# Shaping a minibinder against an isochorismatase

The target is an isochorismatase from Paracoccaceae, or possibly one domain of it.

Target sequence: MPTLDRGWLMNRVAGMIDDEGPIDPAEDLTLYGLDSVAVMQLVAELERRGVPVTFEDLAREATIDAWWALIDRRART

Starting minibinder, 75 residues: SVRELIRQFQTQIEPYRESEGPPFKSVIAWLKDARRFMLRLAEEYAGDEEISAQAQDVARQLQEVIDDRERRLAQ

Modelled complex:
Amino acid sequence: MPTLDRGWLMNRVAGMIDDEGPIDPAEDLTLYGLDSVAVMQLVAELERRGVPVTFEDLAREATIDAWWALIDRRART
Amino acid sequence: SVRELIRQFQTQIEPYRESEGPPFKSVIAWLKDARRFMLRLAEEYAGDEEISAQAQDVARQLQEVIDDRERRLAQ
């Protein structure tokens, strides 16, 4: 079974942006070109994986660090 | 499919219509981006009345949420 870990999140976000440079996990992801479509798709994927997050949850602070903290807190074992 | 994408947006905005938490400028900005995307879809698919009408309806719902959040932010 695939694991929802920080590496997975980094790879998933990297696949949604068109910038091939390294992603600063503290930087605003909109500066890398992430848009509302990408966030909606991520929300849908997290819900399918059993992690209850909303579009508003992710939009409040769109950084890798903030998103991972939220996912880690809401993931179930 | 475009129809499934529009339904996903509609499904994900339903909790915002019931949210009573404080408004955030970053969330309002993302909602506006989503509304612009829906309007672009409506124009792109103008020849498909069902898809275009669905996208416009979601855009109207997004505008209602945006207006509510902006009103609460101004308080």
């Amino acid at each position: 079974m695939p694991t929802l870990d920080r590496g997975w999140l980094m790879n998933r976000v990297a696949g949604m942006i068109d910038d091939e440079g390294p992603i600063d996990p503290a930087e605003d992801l909109t500066l890398y070109g992430l848009d509302s479509v990408a966030v909606m798709q991520l929300v849908a994927e997290l819900e399918r994986r059993g992690v209850p997050v909303t579009f508003e949850d992710l939009a409040r602070e769109a950084t890798i660090d903030a998103w991972w903290a939220l996912i880690d807190r809401r993931a179930r074992t | 499919s475009v129809r499934e994408l529009i339904r996903q947006f509609q499904t994900q905005i339903e909790p915002y219509r019931e949210s009573e938490g404080p408004p955030f400028k970053s969330v309002i900005a993302w909602l506006k981006d989503a509304r612009r995307f829906m309007l672009r879809l409506a124009e792109e698919y103008a020849g498909d009345e069902e898809i275009s009408a669905q996208a416009q309806d979601v855009a109207r719902q997004l505008q209602e949420v945006i207006d509510d959040r902006e009103r609460r932010l101004a308080q």

The site is mostly helical. Target V37, V39, M40, V43, F55 and A59 provide a hydrophobic surface, with target D35 and S36 on one side and target E56 and R60 on the other. The binder meets it mainly through helix 1, helix 2 and the loop between them.

All structures and binding effects described here are predicted by computation, and none is measured in a laboratory. Each variant is compared with its parent, the best design so far. Residues belong to the binder unless marked as the target's.

## The two contact helices and their loop

Q: What does Q12→A + F37→V do?

A: Q12 in helix 1 lies against target M40 and V43 and hydrogen-bonds to the backbone of that methionine, while F37 in helix 2 rests on target V37. The variant is a poorer predicted binder and is set aside. It has no reliably modelled position on the target. Both side chains shrink, so lost packing is plausible, but their effects cannot be separated.

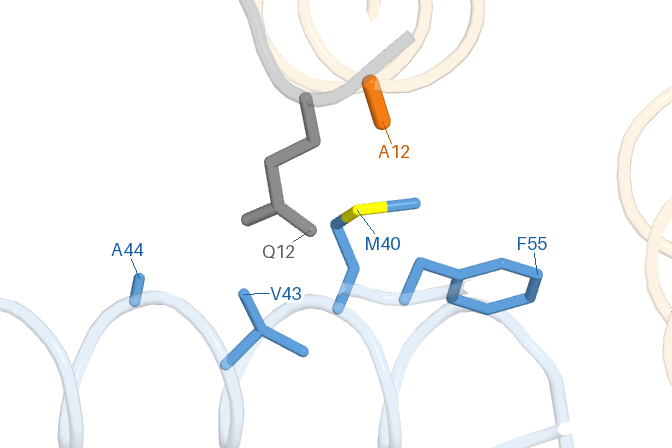
Q12→A beside target M40, V43, A44 and F55, with the old side chain gray, the new one orange and target residues blue. In every panel, a dashed line is a polar contact in that particular model; the text goes by what most predictions agree on, which may be fewer bonds.

Q: How does F24→I fare in the loop?

A: F24 leans on target R60. With isoleucine, the design is a poorer predicted binder, so F24 stays. The modelled complex is too uncertain to show contacts. Isoleucine branches close to the backbone, which may not suit this loop.

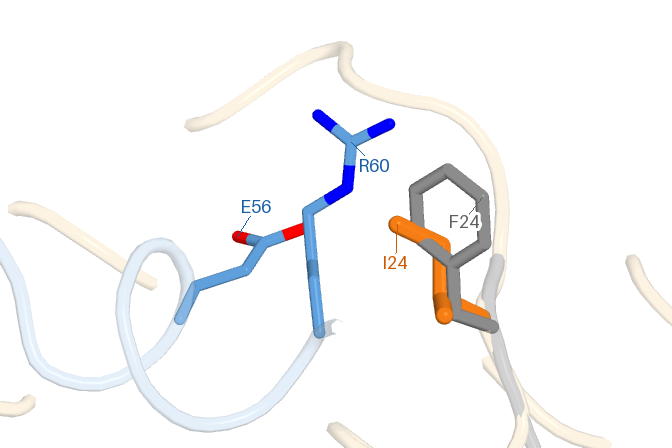
F24→I, overlaid on the parent's pose, near target E56 and R60.

Q: What happens with D33→P?

A: D33 in helix 2 touches target S36 and hydrogen-bonds to both its side chain and its backbone. Proline gives a poorer predicted binder and is dropped. No dependable binding arrangement emerges. Proline cannot supply those bonds and tends to distort helices, and either could explain the loss.

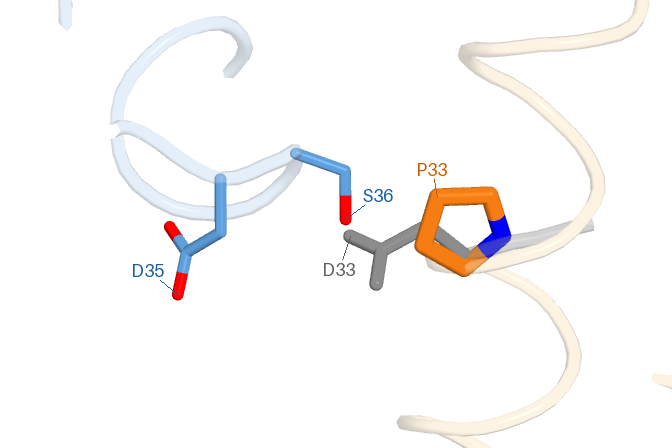
D33→P, overlaid on the parent's pose, with target D35 and S36.

Q: What comes of W30→F?

A: W30 in helix 2 sits at the center of the interface, among target T30, L34, D35, S36, V39, F55 and A59. The variant is a far better predicted binder and becomes the parent. F30 keeps all these neighbors and adds target A62, although D33 now lies near the like charge of target D35. The smaller, wholly nonpolar ring probably fits this pocket more comfortably than tryptophan does.

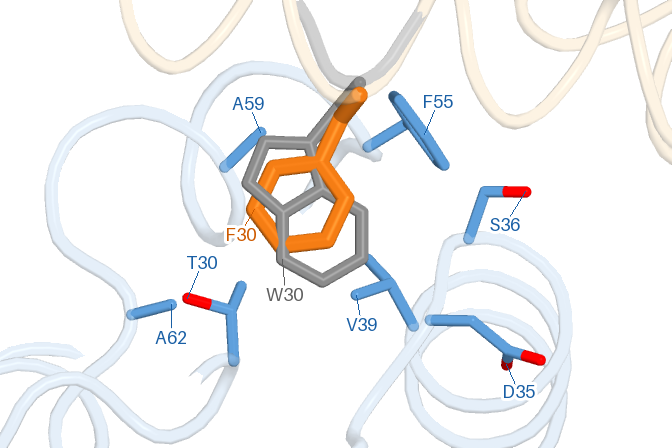
W30→F among target T30, S36, V39, F55, A59 and A62.

Q: How does the design respond to Q8→W + F24→Q?

A: Q8 in helix 1 contacts target M40, and F24 contacts target R60. The result is a far poorer predicted binder, and neither substitution is kept. Its placement on the target is unresolved. Tryptophan may crowd helix 1 against the target, though the loop change could also contribute.

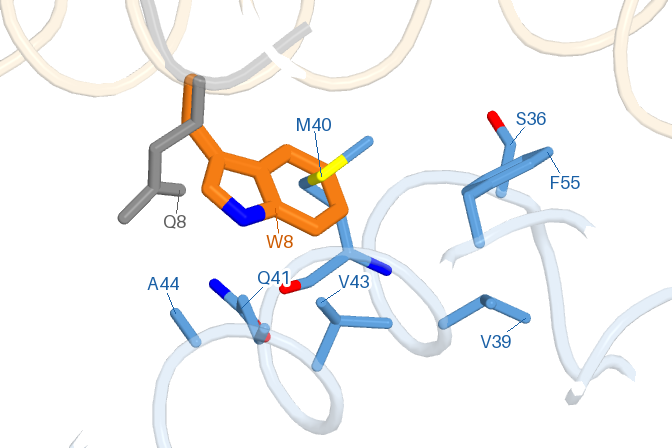
Q8→W, overlaid on the parent's pose, near target M40, Q41, V43 and A44.

Q: What about F9→W + D33→T?

A: F9 in helix 1 covers target S36, V37 and M40, while D33 hydrogen-bonds to target S36 next to target D35. This pair makes a much poorer predicted binder, so the parent stands. No trustworthy contacts are available. A larger ring may not fit, and threonine may fail to replace the aspartate's bonds even as it removes a charge repulsion.

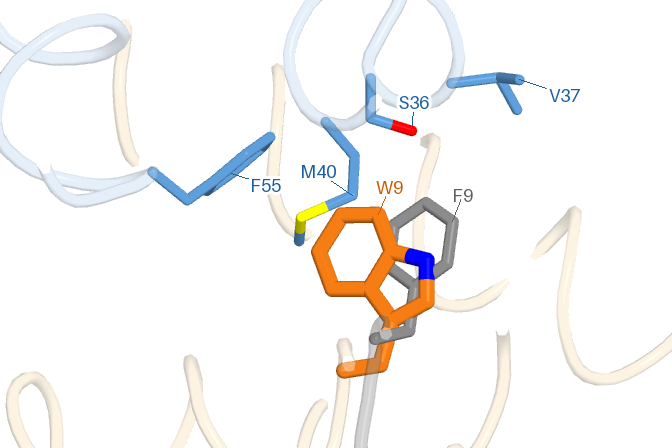
F9→W with target S36, V37, M40 and F55.

## The central pocket and its rim

Q: What is the effect of Q12→N + F30→Y?

A: In this parent, Q12 touches target M40 and F55 and bonds to the latter's backbone, and F30 fills the central pocket. The variant is a poorer predicted binder and is not adopted. N12 retains only target M40, while Y30 loses target L34. Asparagine seems too short for the backbone bond, and tyrosine's hydroxyl may be awkward to bury, but either could be responsible.

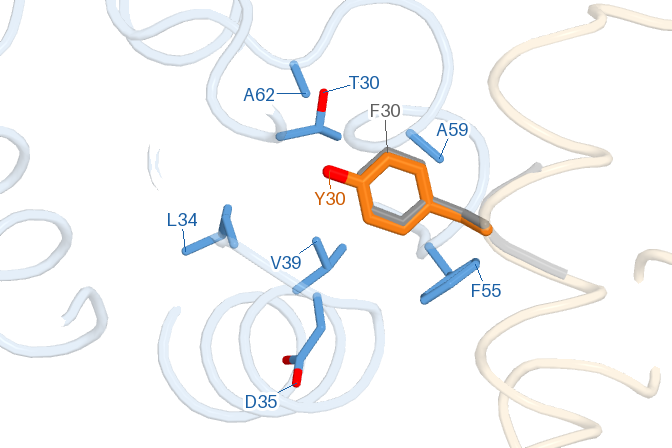
F30→Y among target T30, L34, V39, F55, A59 and A62.

Q: Where does S26→D lead?

A: S26 in helix 2 hydrogen-bonds to the backbone of target A59 and R60. Aspartate yields a far poorer predicted binder, so serine remains. D26 only grazes those residues. The likely reason is that serine's hydroxyl can donate a hydrogen bond to backbone carbonyls, whereas a charged aspartate cannot.

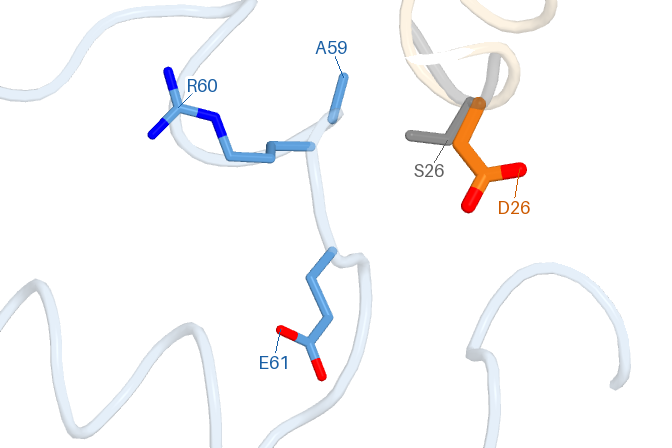
S26→D beside target A59, R60 and E61.

Q: What does F30→A + R69→K do?

A: F30 occupies the pocket around target V39, F55 and A59, and R69 in helix 3 just brushes target E56. The design becomes a far poorer predicted binder, and the pair is discarded. The binder sits differently, with A30 against target M40 and V43 and K69 making no lasting contact. Losing the ring probably removes an anchor, though that change is not tested alone.

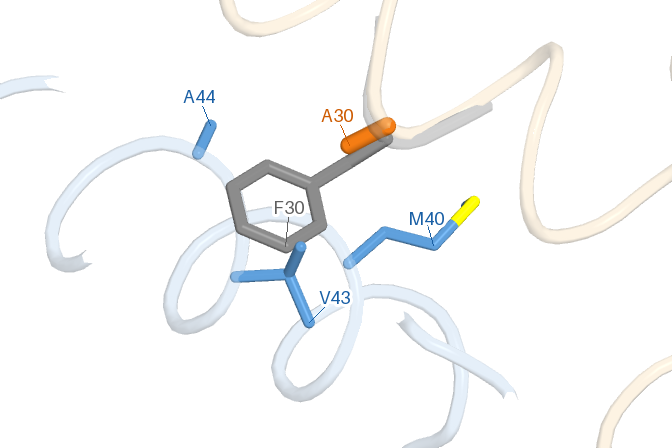
F30→A, with the binders overlaid, near target M40, V43 and A44.

Q: And F30→T + R69→K?

A: The same pocket contacts of F30 and light touch of R69 on target E56 are involved. This too is a far poorer predicted binder, leaving the parent in place. The binder again shifts, bringing its T30 to target M40 and V43, while K69 has no stable partner. Threonine, like alanine, is presumably too small to stand in for the ring.

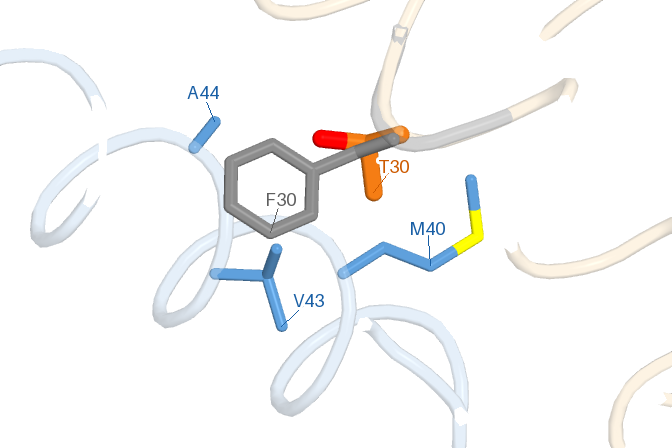
F30→T, with the binders overlaid, near target M40, V43 and A44.

## The flanks of the site

Q: How does Q8→Y fare?

A: Q8 rests against target M40. Tyrosine makes a poorer predicted binder and is not retained. Y8 keeps that contact, adds packing and a backbone hydrogen bond at target A44, and bonds to target E47. R69 also gains a salt bridge to target E56, but Q12 stops packing against target F55. A bulky ring here may disturb its neighbor enough to outweigh the added contacts.

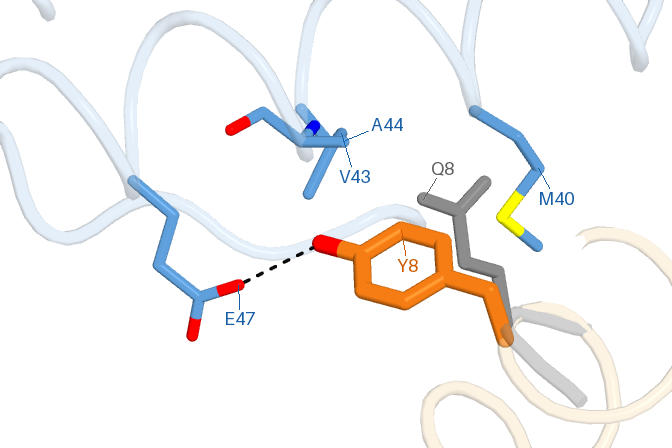
Q8→Y with target M40, V43, A44 and E47.

Q: What follows from S19→A + A34→H?

A: S19 in the loop scarcely reaches target E56, and the backbone of A34 in helix 2 hydrogen-bonds to target S36. A much poorer predicted binder results, and both are left unchanged in the parent. The variant has no clear docking position. Histidine may be too large where helix 2 approaches the target so closely, although S19→A could share the blame.

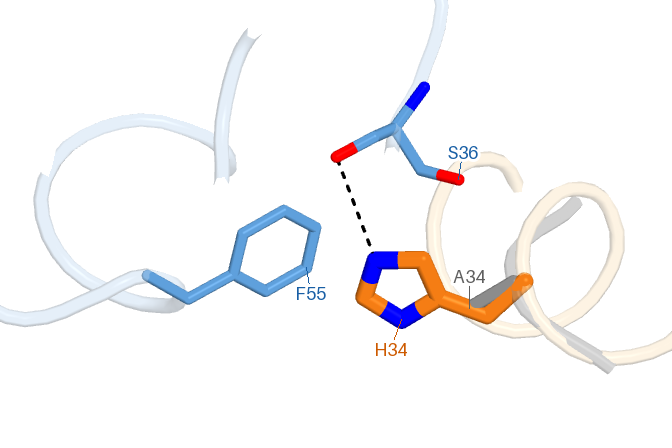
A34→H near target S36 and F55.

Q: What happens with Y16→L + F37→H?

A: Y16 in helix 1 lies on target F55 and E56 and bonds to the latter's backbone, while F37 touches target V37. Together the substitutions give a far better predicted binder, which becomes the parent. L16 still contacts target E56, and H37 keeps target V37 while adding a hydrogen bond to target D35. Nearby, L5 gains target V37, F9 trades target V37 for target F55, and S19 bonds to target E56. Histidine may suit the acidic edge, and leucine may let helix 1 settle, but neither can be credited alone.

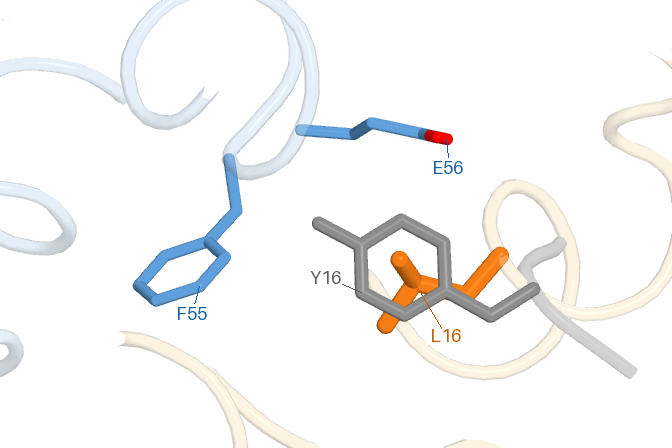
Y16→L beside target F55 and E56.

## The loop and the surrounding helices

Q: What does E20→G change?

A: E20 in the loop has no persistent contact with the target. The glycine variant is a poorer predicted binder, so E20 is kept. G20 makes no steady contact either, and the bond from S19 to target E56 disappears. Glycine's flexibility may loosen the loop that positions S19.

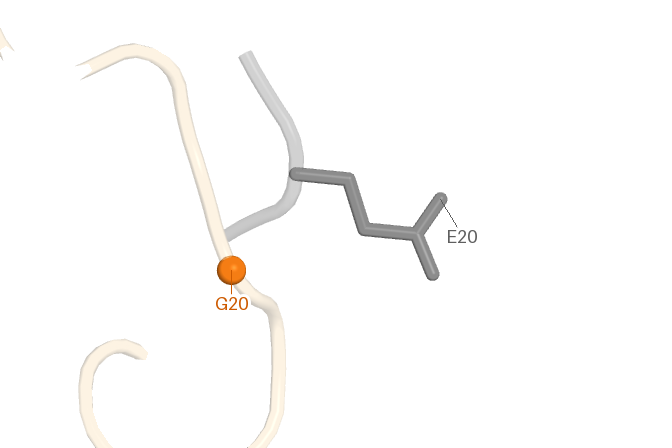
E20→G, with the binders overlaid and no target residue near enough to draw.

Q: What comes of F24→A?

A: F24 still lies against target R60. As a predicted binder the variant is about equal to the parent, which is retained. A24 hardly reaches that arginine, but the backbone of P22 now hydrogen-bonds to it, perhaps compensating for the missing ring.

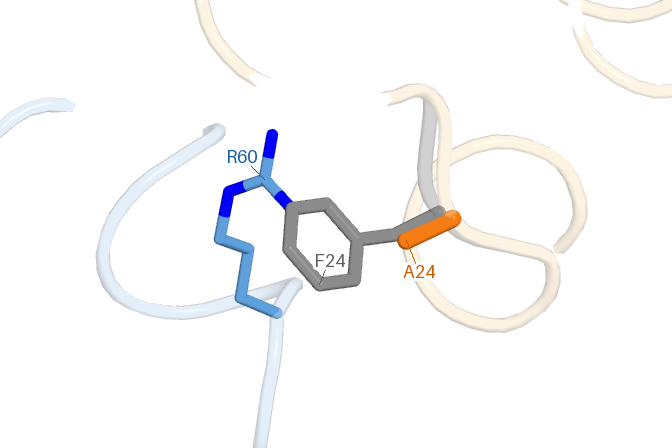
F24→A next to target R60.

Q: How does Q8→N compare?

A: Q8 now touches target M40 and A44. Predicted binding is essentially unchanged, and the parent stays. N8 keeps only target M40, suggesting that the contact with target A44 matters little.

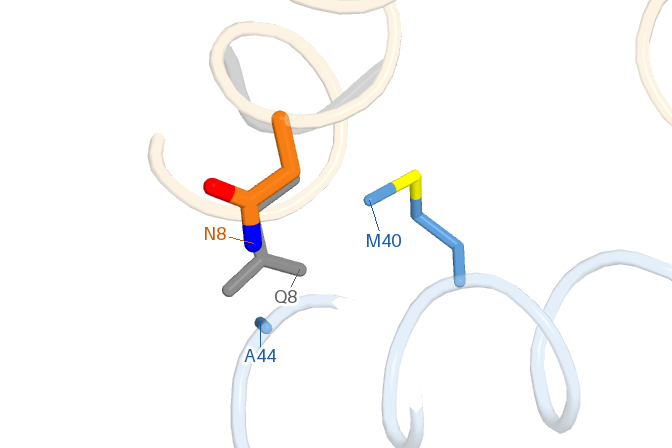
Q8→N with target M40 and A44.

Q: What is the effect of F24→D?

A: The ring of F24 meets target R60. Aspartate makes neither a better nor a poorer predicted binder and is not carried forward. D24 touches that arginine and forms a salt bridge with it, and the P22 backbone bonds to it too, but S26 loses its bond to the arginine's backbone. These changes may cancel. The earlier loss with isoleucine could reflect its branched shape or the different parent.

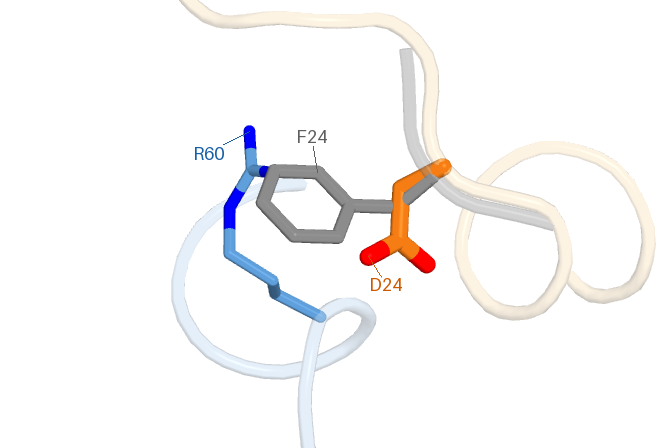
F24→D next to target R60.

Q: What about F30→A + R69→A?

A: F30 fills the central pocket, and in this parent R69 forms a salt bridge with target E56. The variant is a poorer predicted binder and is set aside. A30 touches target F55 and bonds through its backbone to target S36. The salt bridge is gone, as is the bond from A34 to target S36, while D33 no longer sits close to target D35. An emptier pocket and lost polar contacts probably outweigh that relief from repulsion.

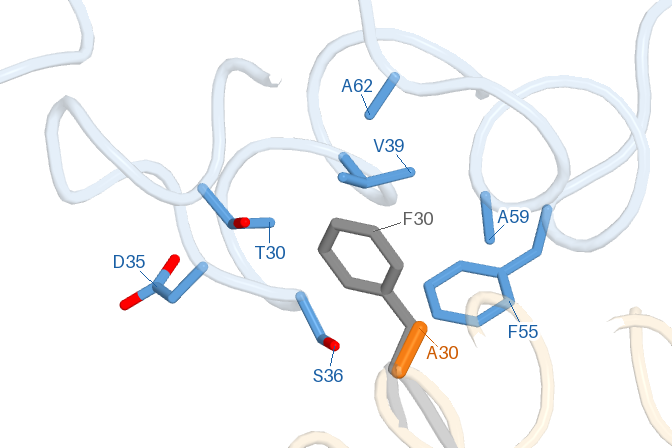
F30→A among target T30, S36, V39, F55 and A59.

## The whole interface

The best design carries W30→F + Y16→L + F37→H. It is a far better predicted binder than the start, and its interface is modelled with confidence.

Final sequence: SVRELIRQFQTQIEPLRESEGPPFKSVIAFLKDARRHMLRLAEEYAGDEEISAQAQDVARQLQEVIDDRERRLAQ

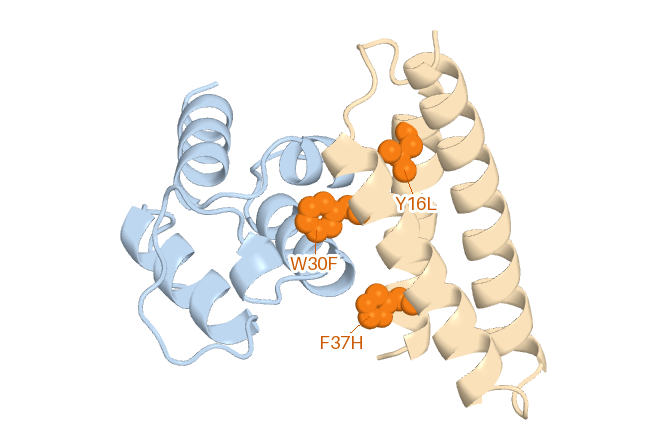
The final complex, with the target pale blue, the binder pale orange and the side chains that differ from the start as orange spheres.

The predictions favor phenylalanine at binder position 30, in the pocket lined by target V39, F55 and A59. Tryptophan does much less well, and variants containing tyrosine, alanine or threonine, each with a second substitution, all lose ground. On helix 1, the favored design covers target M40 with hydrophobic L5 and F9 and reaches the backbone of target F55 with Q12.

Around this core, the predictions favor a small hydrogen-bond donor at position 26, and D33 and a small A34 facing target S36. L16 and H37 are favored as a pair, in a design where S19 and R69 engage target E56. In that design, position 24 accepts alanine or aspartate, and position 8 accepts asparagine.

They argue against aspartate at 26, proline at 33, glycine at 20, tyrosine at 8 and, at least in the starting design, isoleucine at 24. Larger rings at 8, 9 and 34 also look risky, though that evidence comes from paired substitutions.